The starting design was a nanobody that lay against the ketopantoate reductase N-terminal domain-containing protein of Tersicoccus phoenicis, with its CDR3 loop running along a target strand and its framework resting on a neighbouring helix. The structures and binding effects described here were computed rather than measured, and however plausible, they remain predictions.

Target sequence: MPEGMTFKKRKIAVLGAGVIGQVYAARLHEAGADVTLLARGKRLAELQAHGVRYRCEYPGLEERIVPVPVADIAEPFEVDVVLVAVRSQDLRVALEAVARMGKPIVVTLMHLGGQRAELERTVDP

Starting nanobody: QVQLVETGGGLVQAGGSLRLSCAASGNTSNIIIMGWYRQAPGKQRELVAAINTSGSTTYADSVQGRFTISRDNAKNAVYLQMNSLTPEDTAVYFCNAIRRDPRNPSILGYYWGQGTQVTVSS

The predicted pose of the binder on its target:
Amino acid sequence: MPEGMTFKKRKIAVLGAGVIGQVYAARLHEAGADVTLLARGKRLAELQAHGVRYRCEYPGLEERIVPVPVADIAEPFEVDVVLVAVRSQDLRVALEAVARMGKPIVVTLMHLGGQRAELERTVDP
Amino acid sequence: QVQLVETGGGLVQAGGSLRLSCAASGNTSNIIIMGWYRQAPGKQRELVAAINTSGSTTYADSVQGRFTISRDNAKNAVYLQMNSLTPEDTAVYFCNAIRRDPRNPSILGYYWGQGTQVTVSS
């Protein structure tokens, strides 16, 4: 067995558990990605208890719960990629969280306006 | 590629002051945020202060009112004035810069200096 040759998925964190964050995390999870949704406070507790609720607009589809792994934003969490889905008032918390993630590729989701609007229609707040 | 070099660390008595400097070089265009973080032994790295291109600042609660971050755009430098120091401020202080990729603005580069030790004796 070749030493040092281990195939692993890219580890992804979604930082921020509002509508955009939950939709991205749920979609990535359903696609088989190694994704964890980072949340804090009441939202963390709610997601741990209930999972991500995901409703499709198309007729005949039902609301479902996607069992996305969820973790506390305050704990260190080393990842390869972080998707930043926080609002500007949460920037300080986000900056500190990313600083604890090693050296991830950092991608902001706030520049995806059209996709954001569509994603908001698919997640029940 | 952004290189960051910190200076100004050292040993200081409690109640004293220290000024940290950080110079950025390399591809410094599109830096949107610069800041200071610190890490004490056995603790996680924490944000101390950050400043954006418009001069807006944020501070950790533990340093609010004692520390001041400032930026010199002409020199591509950021500074941390630390007053009323206590032993709890002892840590390695790291300069950070966040640069937006001009070809893909959703991608941010996080750059770190090697750190400078600040030790506050009682």

Residues are numbered sequentially along each chain, without an antibody scheme. In CDR3, binder Ser106 and Leu108 paired backbone to backbone with target Thr108 and Val106, respectively. Binder Tyr110 lay against target Val98 and Val106 and hydrogen-bonded to the backbone of target Leu95. In the framework, Tyr37 and Trp112 covered target Ala99, binder Leu47 met target Arg92 and Glu96, and binder Gln44 and Arg45 hydrogen-bonded to target Arg100. Binder Glu46 sat near the like charge of target Glu96.

## L108K

The L108K mutant was predicted to bind far worse than the starting design. Binder Leu108 had rested on target Val106 and Thr108, and with lysine there the nanobody could not be placed reliably. Exchanging a compact hydrophobic side chain for a flexible, charged one may have cost more than this particular interface could absorb.

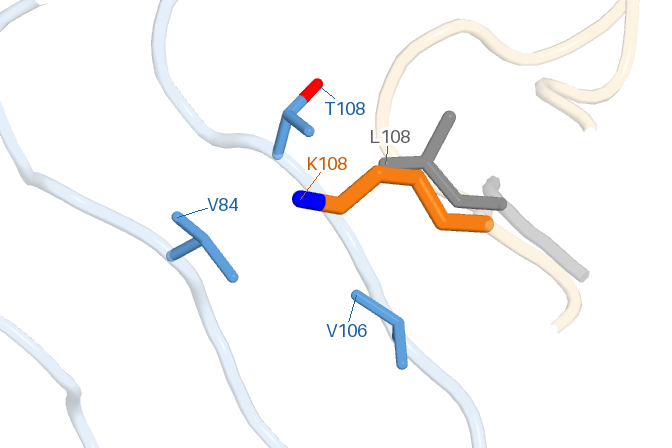
L108K laid onto the earlier pose, with the old side chain in gray, the new one in orange, and target Val84, Val106 and Thr108 in blue. Dashes in these pictures mark polar contacts in a single prediction; the discussion ignores those that don't recur across predictions.

## S106G

Predicted binding was also far worse for S106G. Binder Ser106 had hydrogen-bonded to target Thr108 through its backbone, whereas the mutant had no dependable pose. Glycine can make the same backbone bonds, so the likelier cause was added flexibility in a segment that had to lie along the target strand.

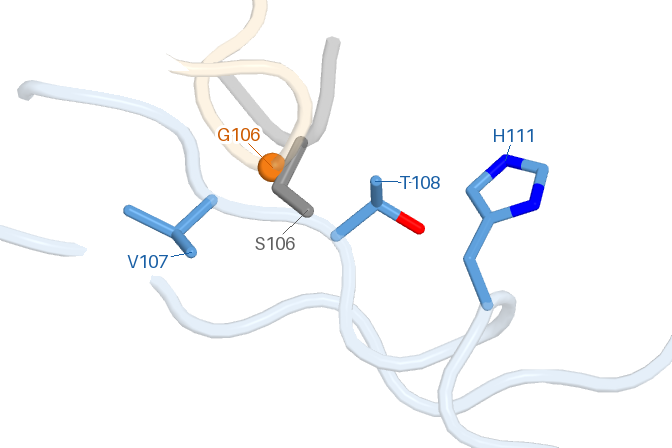
S106G beside target Val107, Thr108 and His111.

## S106A/L108M/Y110H

Together, S106A/L108M/Y110H gave a mutant predicted to bind far worse than the starting design. The original residues had supplied the strand pairing and the hydrophobic contact with target Val98 and Val106, and no convincing arrangement emerged without them. The smaller, more polar histidine may have covered those valines poorly, but its effect could not be separated from the others.

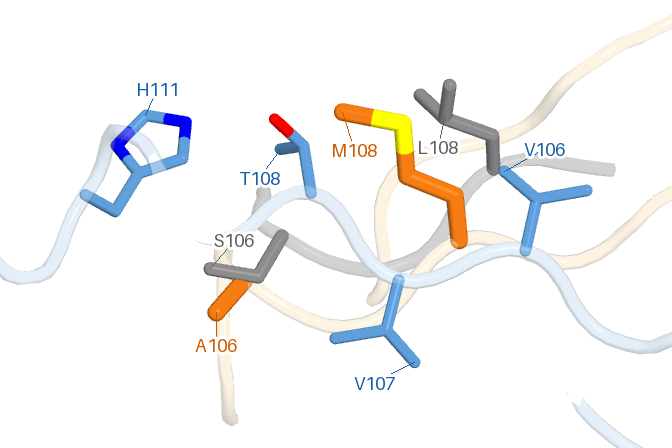
The S106A and L108M replacements near target Val106, Val107, Thr108 and His111.

## R100P

With R100P, the nanobody was predicted to bind far worse, leaving the starting design as the best so far. Binder Arg100, in CDR3, had only grazed target His111, yet the mutant's position became uncertain. So slight a contact hardly explains the loss; proline may instead have bent the loop out of its binding shape.

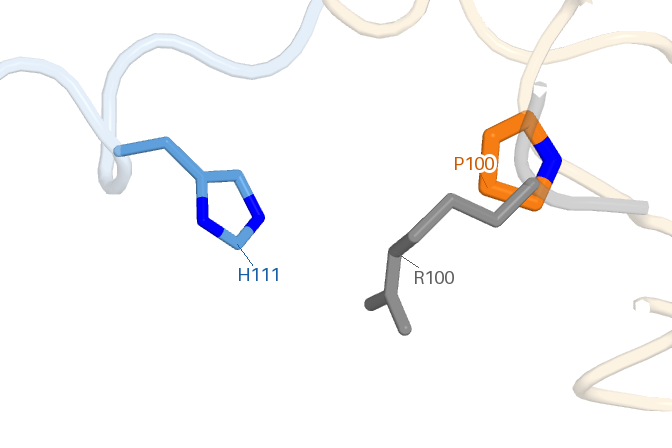
R100P laid onto the earlier pose, with target His111.

## N52Q

The N52Q replacement was predicted to bind far better, and this mutant became the best design so far. Binder Asn52, in CDR2, had made no lasting contact, but glutamine, longer by one methylene, reached target Leu91. The pose shifted, and binder Ile33 in CDR1 also settled against that leucine.

The framework meanwhile lost the hydrogen bonds from binder Gln44 to target Arg100 and from the binder Leu47 backbone to target Glu96, along with the contact between binder Trp112 and target Ala99. Covering the hydrophobic leucine apparently outweighed these losses.

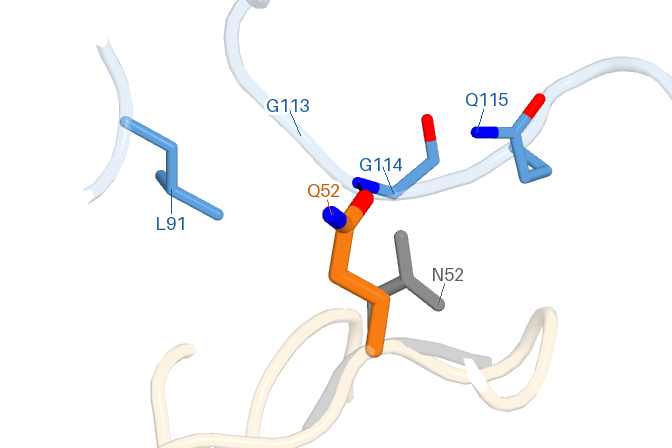
N52Q with the old binder laid onto the new pose, showing target Leu91, Gly113, Gly114 and Gln115.

## I33T/S54R/Y59F

Added to the N52Q design, I33T/S54R/Y59F made predicted binding far worse and was not retained. Binder Ile33 had lain against target Leu91, while in CDR2 Ser54 had no stable partner and Tyr59 only brushed target Arg92. The mutant yielded no trustworthy pose. A smaller, polar threonine could have weakened the leucine contact, although the bulky, charged arginine or the loss of the tyrosine hydroxyl could also have contributed.

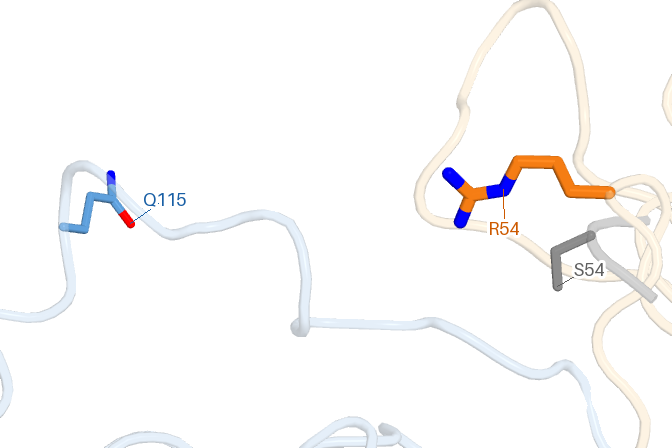
The S54R replacement near target Gln115.

## S106M/L108K/Y110W

The S106M/L108K/Y110W mutant was predicted to bind better than the N52Q design, and all three replacements were carried forward. In a shifted pose, binder Met106 kept the backbone pairing with target Thr108 and added side-chain contact with target Val107 and Leu109. Binder Lys108 preserved the pairing and packing of the former leucine and gained a hydrogen bond to target Thr108. Binder Trp110 covered target Leu95 as well as Val98 and Val106, where tyrosine had rested.

L108K alone had been strongly unfavourable in the starting design, so its effect evidently depended on its surroundings. The larger hydrophobic neighbours, or the earlier N52Q, may have steadied the interface enough for lysine to lie along the strand. No single replacement could be credited with the gain.

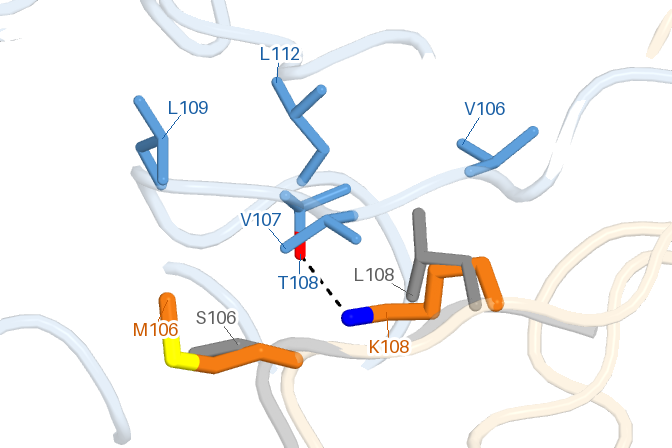
S106M and L108K alongside target Val106, Val107, Thr108, Leu109 and Leu112.

## K108S

Compared with the new best design so far, K108S was predicted to bind worse. Binder Lys108 had both packed against and hydrogen-bonded to target Val106 and Thr108, whereas serine scarcely reached either, and the pose moved. Polarity alone was apparently insufficient: the long aliphatic portion of lysine probably helped hold the backbone in register.

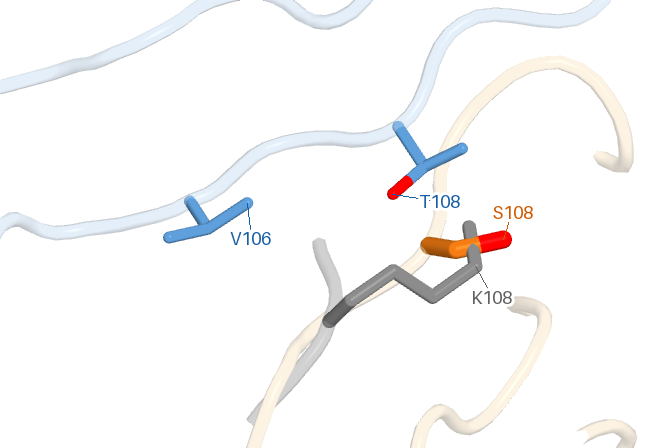
K108S opposite target Val106 and Thr108.

## P105S

Far worse binding was predicted for P105S. Binder Pro105, in CDR3, had leaned on target Pro125. The serine instead formed a backbone hydrogen bond with target Ser88, in a different pose altogether. Proline may have fixed the loop just ahead of the paired segment, and the new bond did not make up for the rearrangement.

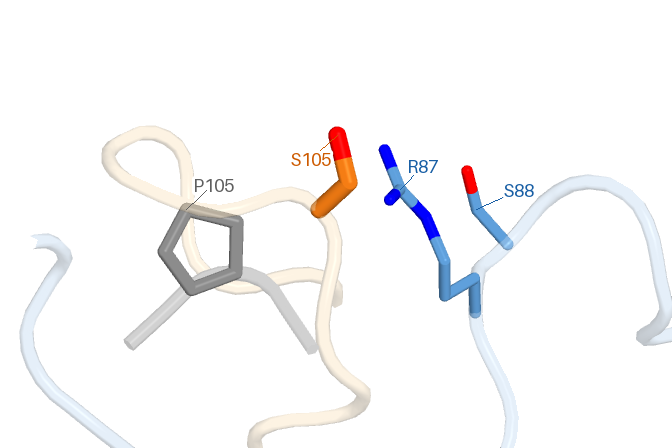
P105S with the old binder laid onto the new pose, showing target Arg87 and Ser88.

## G109P

The nanobody carrying G109P was predicted to bind better and became the best design so far. Neither glycine nor proline at this CDR3 position made a persistent target contact, so the contacts did not explain the gain. One possibility is that proline stiffened the backbone between binder Lys108 and Trp110 in a shape already suited to the target.

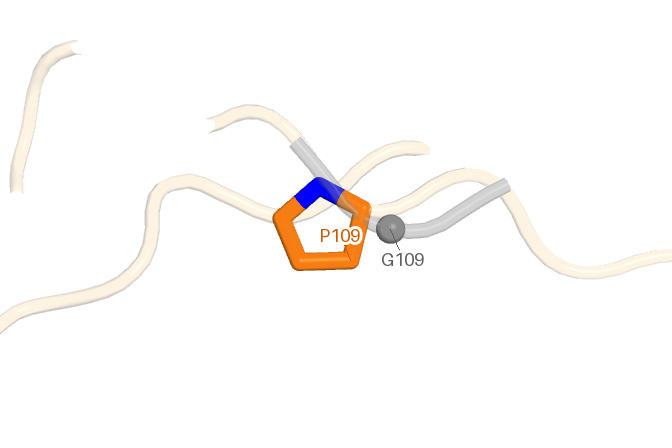
G109P, with no target residue close enough to be drawn.

## I107V

Predicted binding was essentially unchanged by I107V, and isoleucine was kept. Both side chains at this CDR3 position only skimmed target Val106 and Val107, although the pose shifted. Side chains alternate direction along a strand, so this one may have pointed largely away from the surface its neighbours engaged.

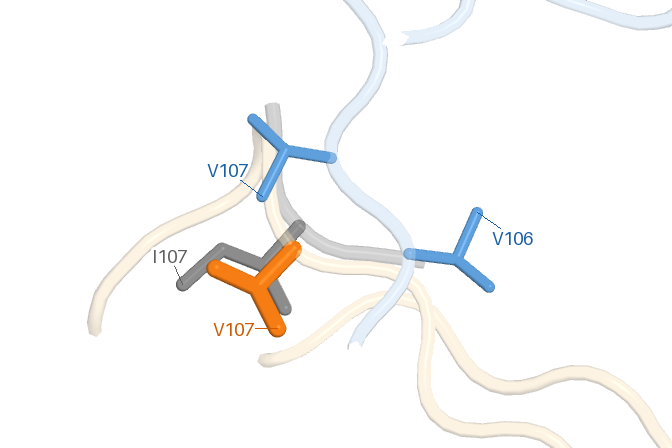
I107V near target Val106 and Val107.

## I98K

The I98K mutant was predicted to bind far worse than the best design so far. Binder Ile98, near the start of CDR3, had made only marginal contact with target Leu95, but no reliable pose survived its replacement. Lysine may have brought an unpaired charge into hydrophobic surroundings, or removed support for the loop itself.

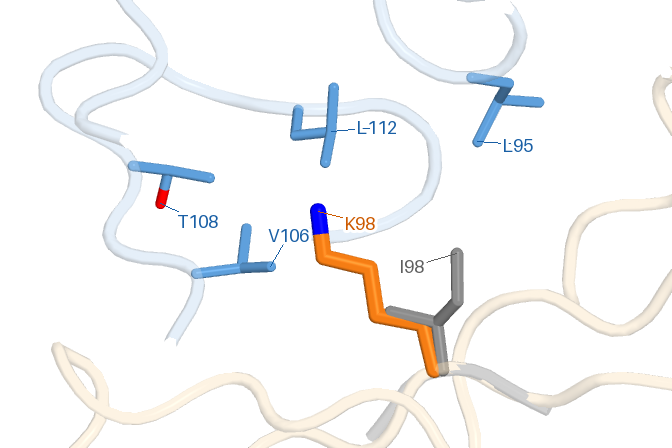
I98K laid onto the earlier pose, with target Leu95, Val106, Thr108 and Leu112.

## K108W

Introducing K108W led to worse predicted binding, so lysine stayed. Tryptophan retained the backbone bond to target Val106, but its side chain lay on target Thr108 and Met110 and no longer on the valine. The lysine's hydrogen bond to target Thr108 disappeared, as did a backbone hydrogen bond from binder Met106 to the same threonine. The broad ring seems to have fitted this strand less well than a slender chain.

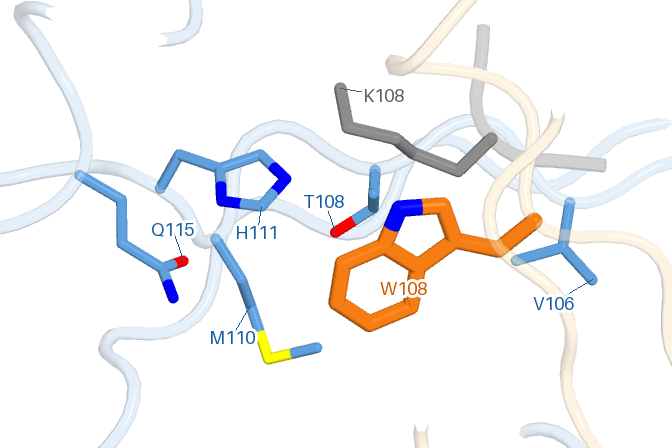
K108W among target Val106, Thr108, Met110, His111 and Gln115.

## Y59L

The Y59L mutant was predicted to bind about as well as the best design so far and was not adopted. Leucine, like tyrosine, made only glancing contact with target Arg92, which suggested that the aromatic ring at this CDR2 position contributed little.

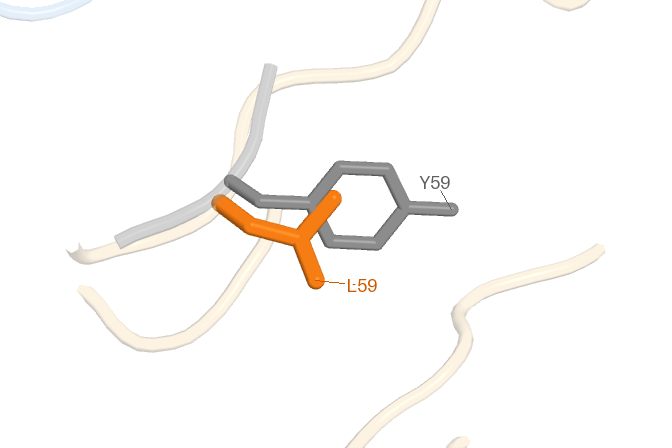
Y59L, with no target residue near enough to appear.

## I33L

With I33L, predicted binding again stayed about the same, and isoleucine remained. Binder Ile33 had contacted target Leu91, and leucine reached target Leu95 as well. The added contact brought no clear benefit, implying that either aliphatic side chain covered this patch adequately.

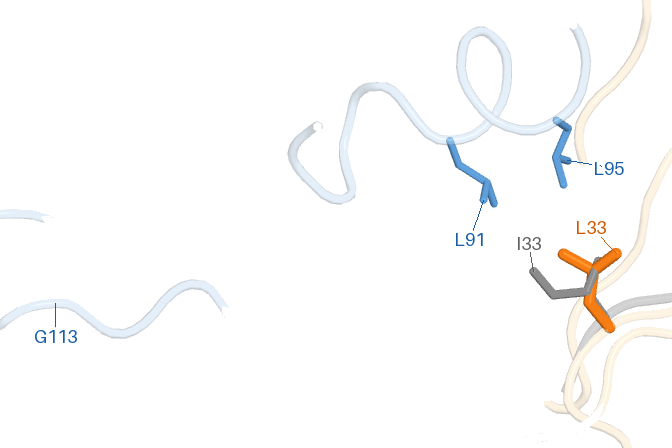
I33L beside target Leu91, Leu95 and Gly113.

## The resulting design and the target's preferences

The best design overall was the one obtained with G109P. It carried N52Q/S106M/L108K/G109P/Y110W and was predicted to bind far better than the starting design, with a confidently modelled interface.

Final nanobody: QVQLVETGGGLVQAGGSLRLSCAASGNTSNIIIMGWYRQAPGKQRELVAAIQTSGSTTYADSVQGRFTISRDNAKNAVYLQMNSLTPEDTAVYFCNAIRRDPRNPMIKPWYWGQGTQVTVSS

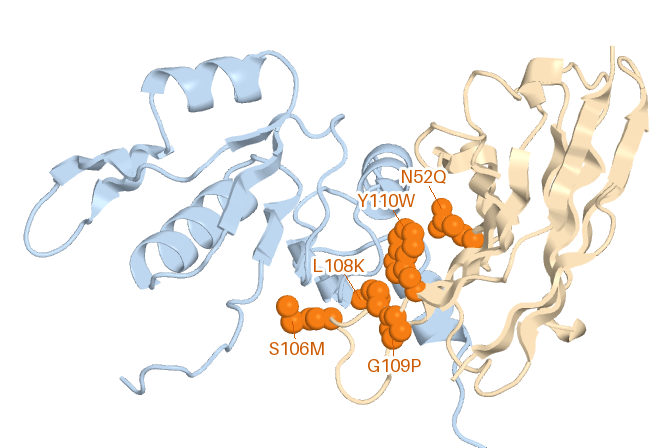
The whole final complex, with the target in pale blue, the binder in pale orange, and side chains that differ from the start as orange spheres.

The predictions favoured a CDR3 that paired with the target strand from Val106 to Thr108 and covered the hydrophobic surface around it. The preferred combination had a long nonpolar methionine at binder position 106, a slender lysine able to pack and hydrogen-bond at 108, and a large aromatic tryptophan at 110 spanning strand and helix. These were favoured as a set, in a design already carrying N52Q.

Around target Leu91, the predictions favoured an aliphatic residue at binder position 33 and glutamine at 52, which in the final model also touched target Gly113 and hydrogen-bonded to the backbone of target Gly114. Target Arg92 lay against binder Thr58 and formed a salt bridge with binder Asp61. Binder Leu47 met target Leu95 and Glu96, binder Tyr37 met target Ala99, and binder Gln44 met target Pro76 and Arg100, although these supporting positions were never varied.

Loop shape appeared to matter too: proline was favoured at binder positions 105 and 109 but disfavoured at 100, while positions 59 and 107 tolerated leucine and valine, respectively. On these predictions, a binder should avoid glycine at 106, a very short or very bulky side chain at 108, and a charged lysine in place of the hydrophobic residue at 98.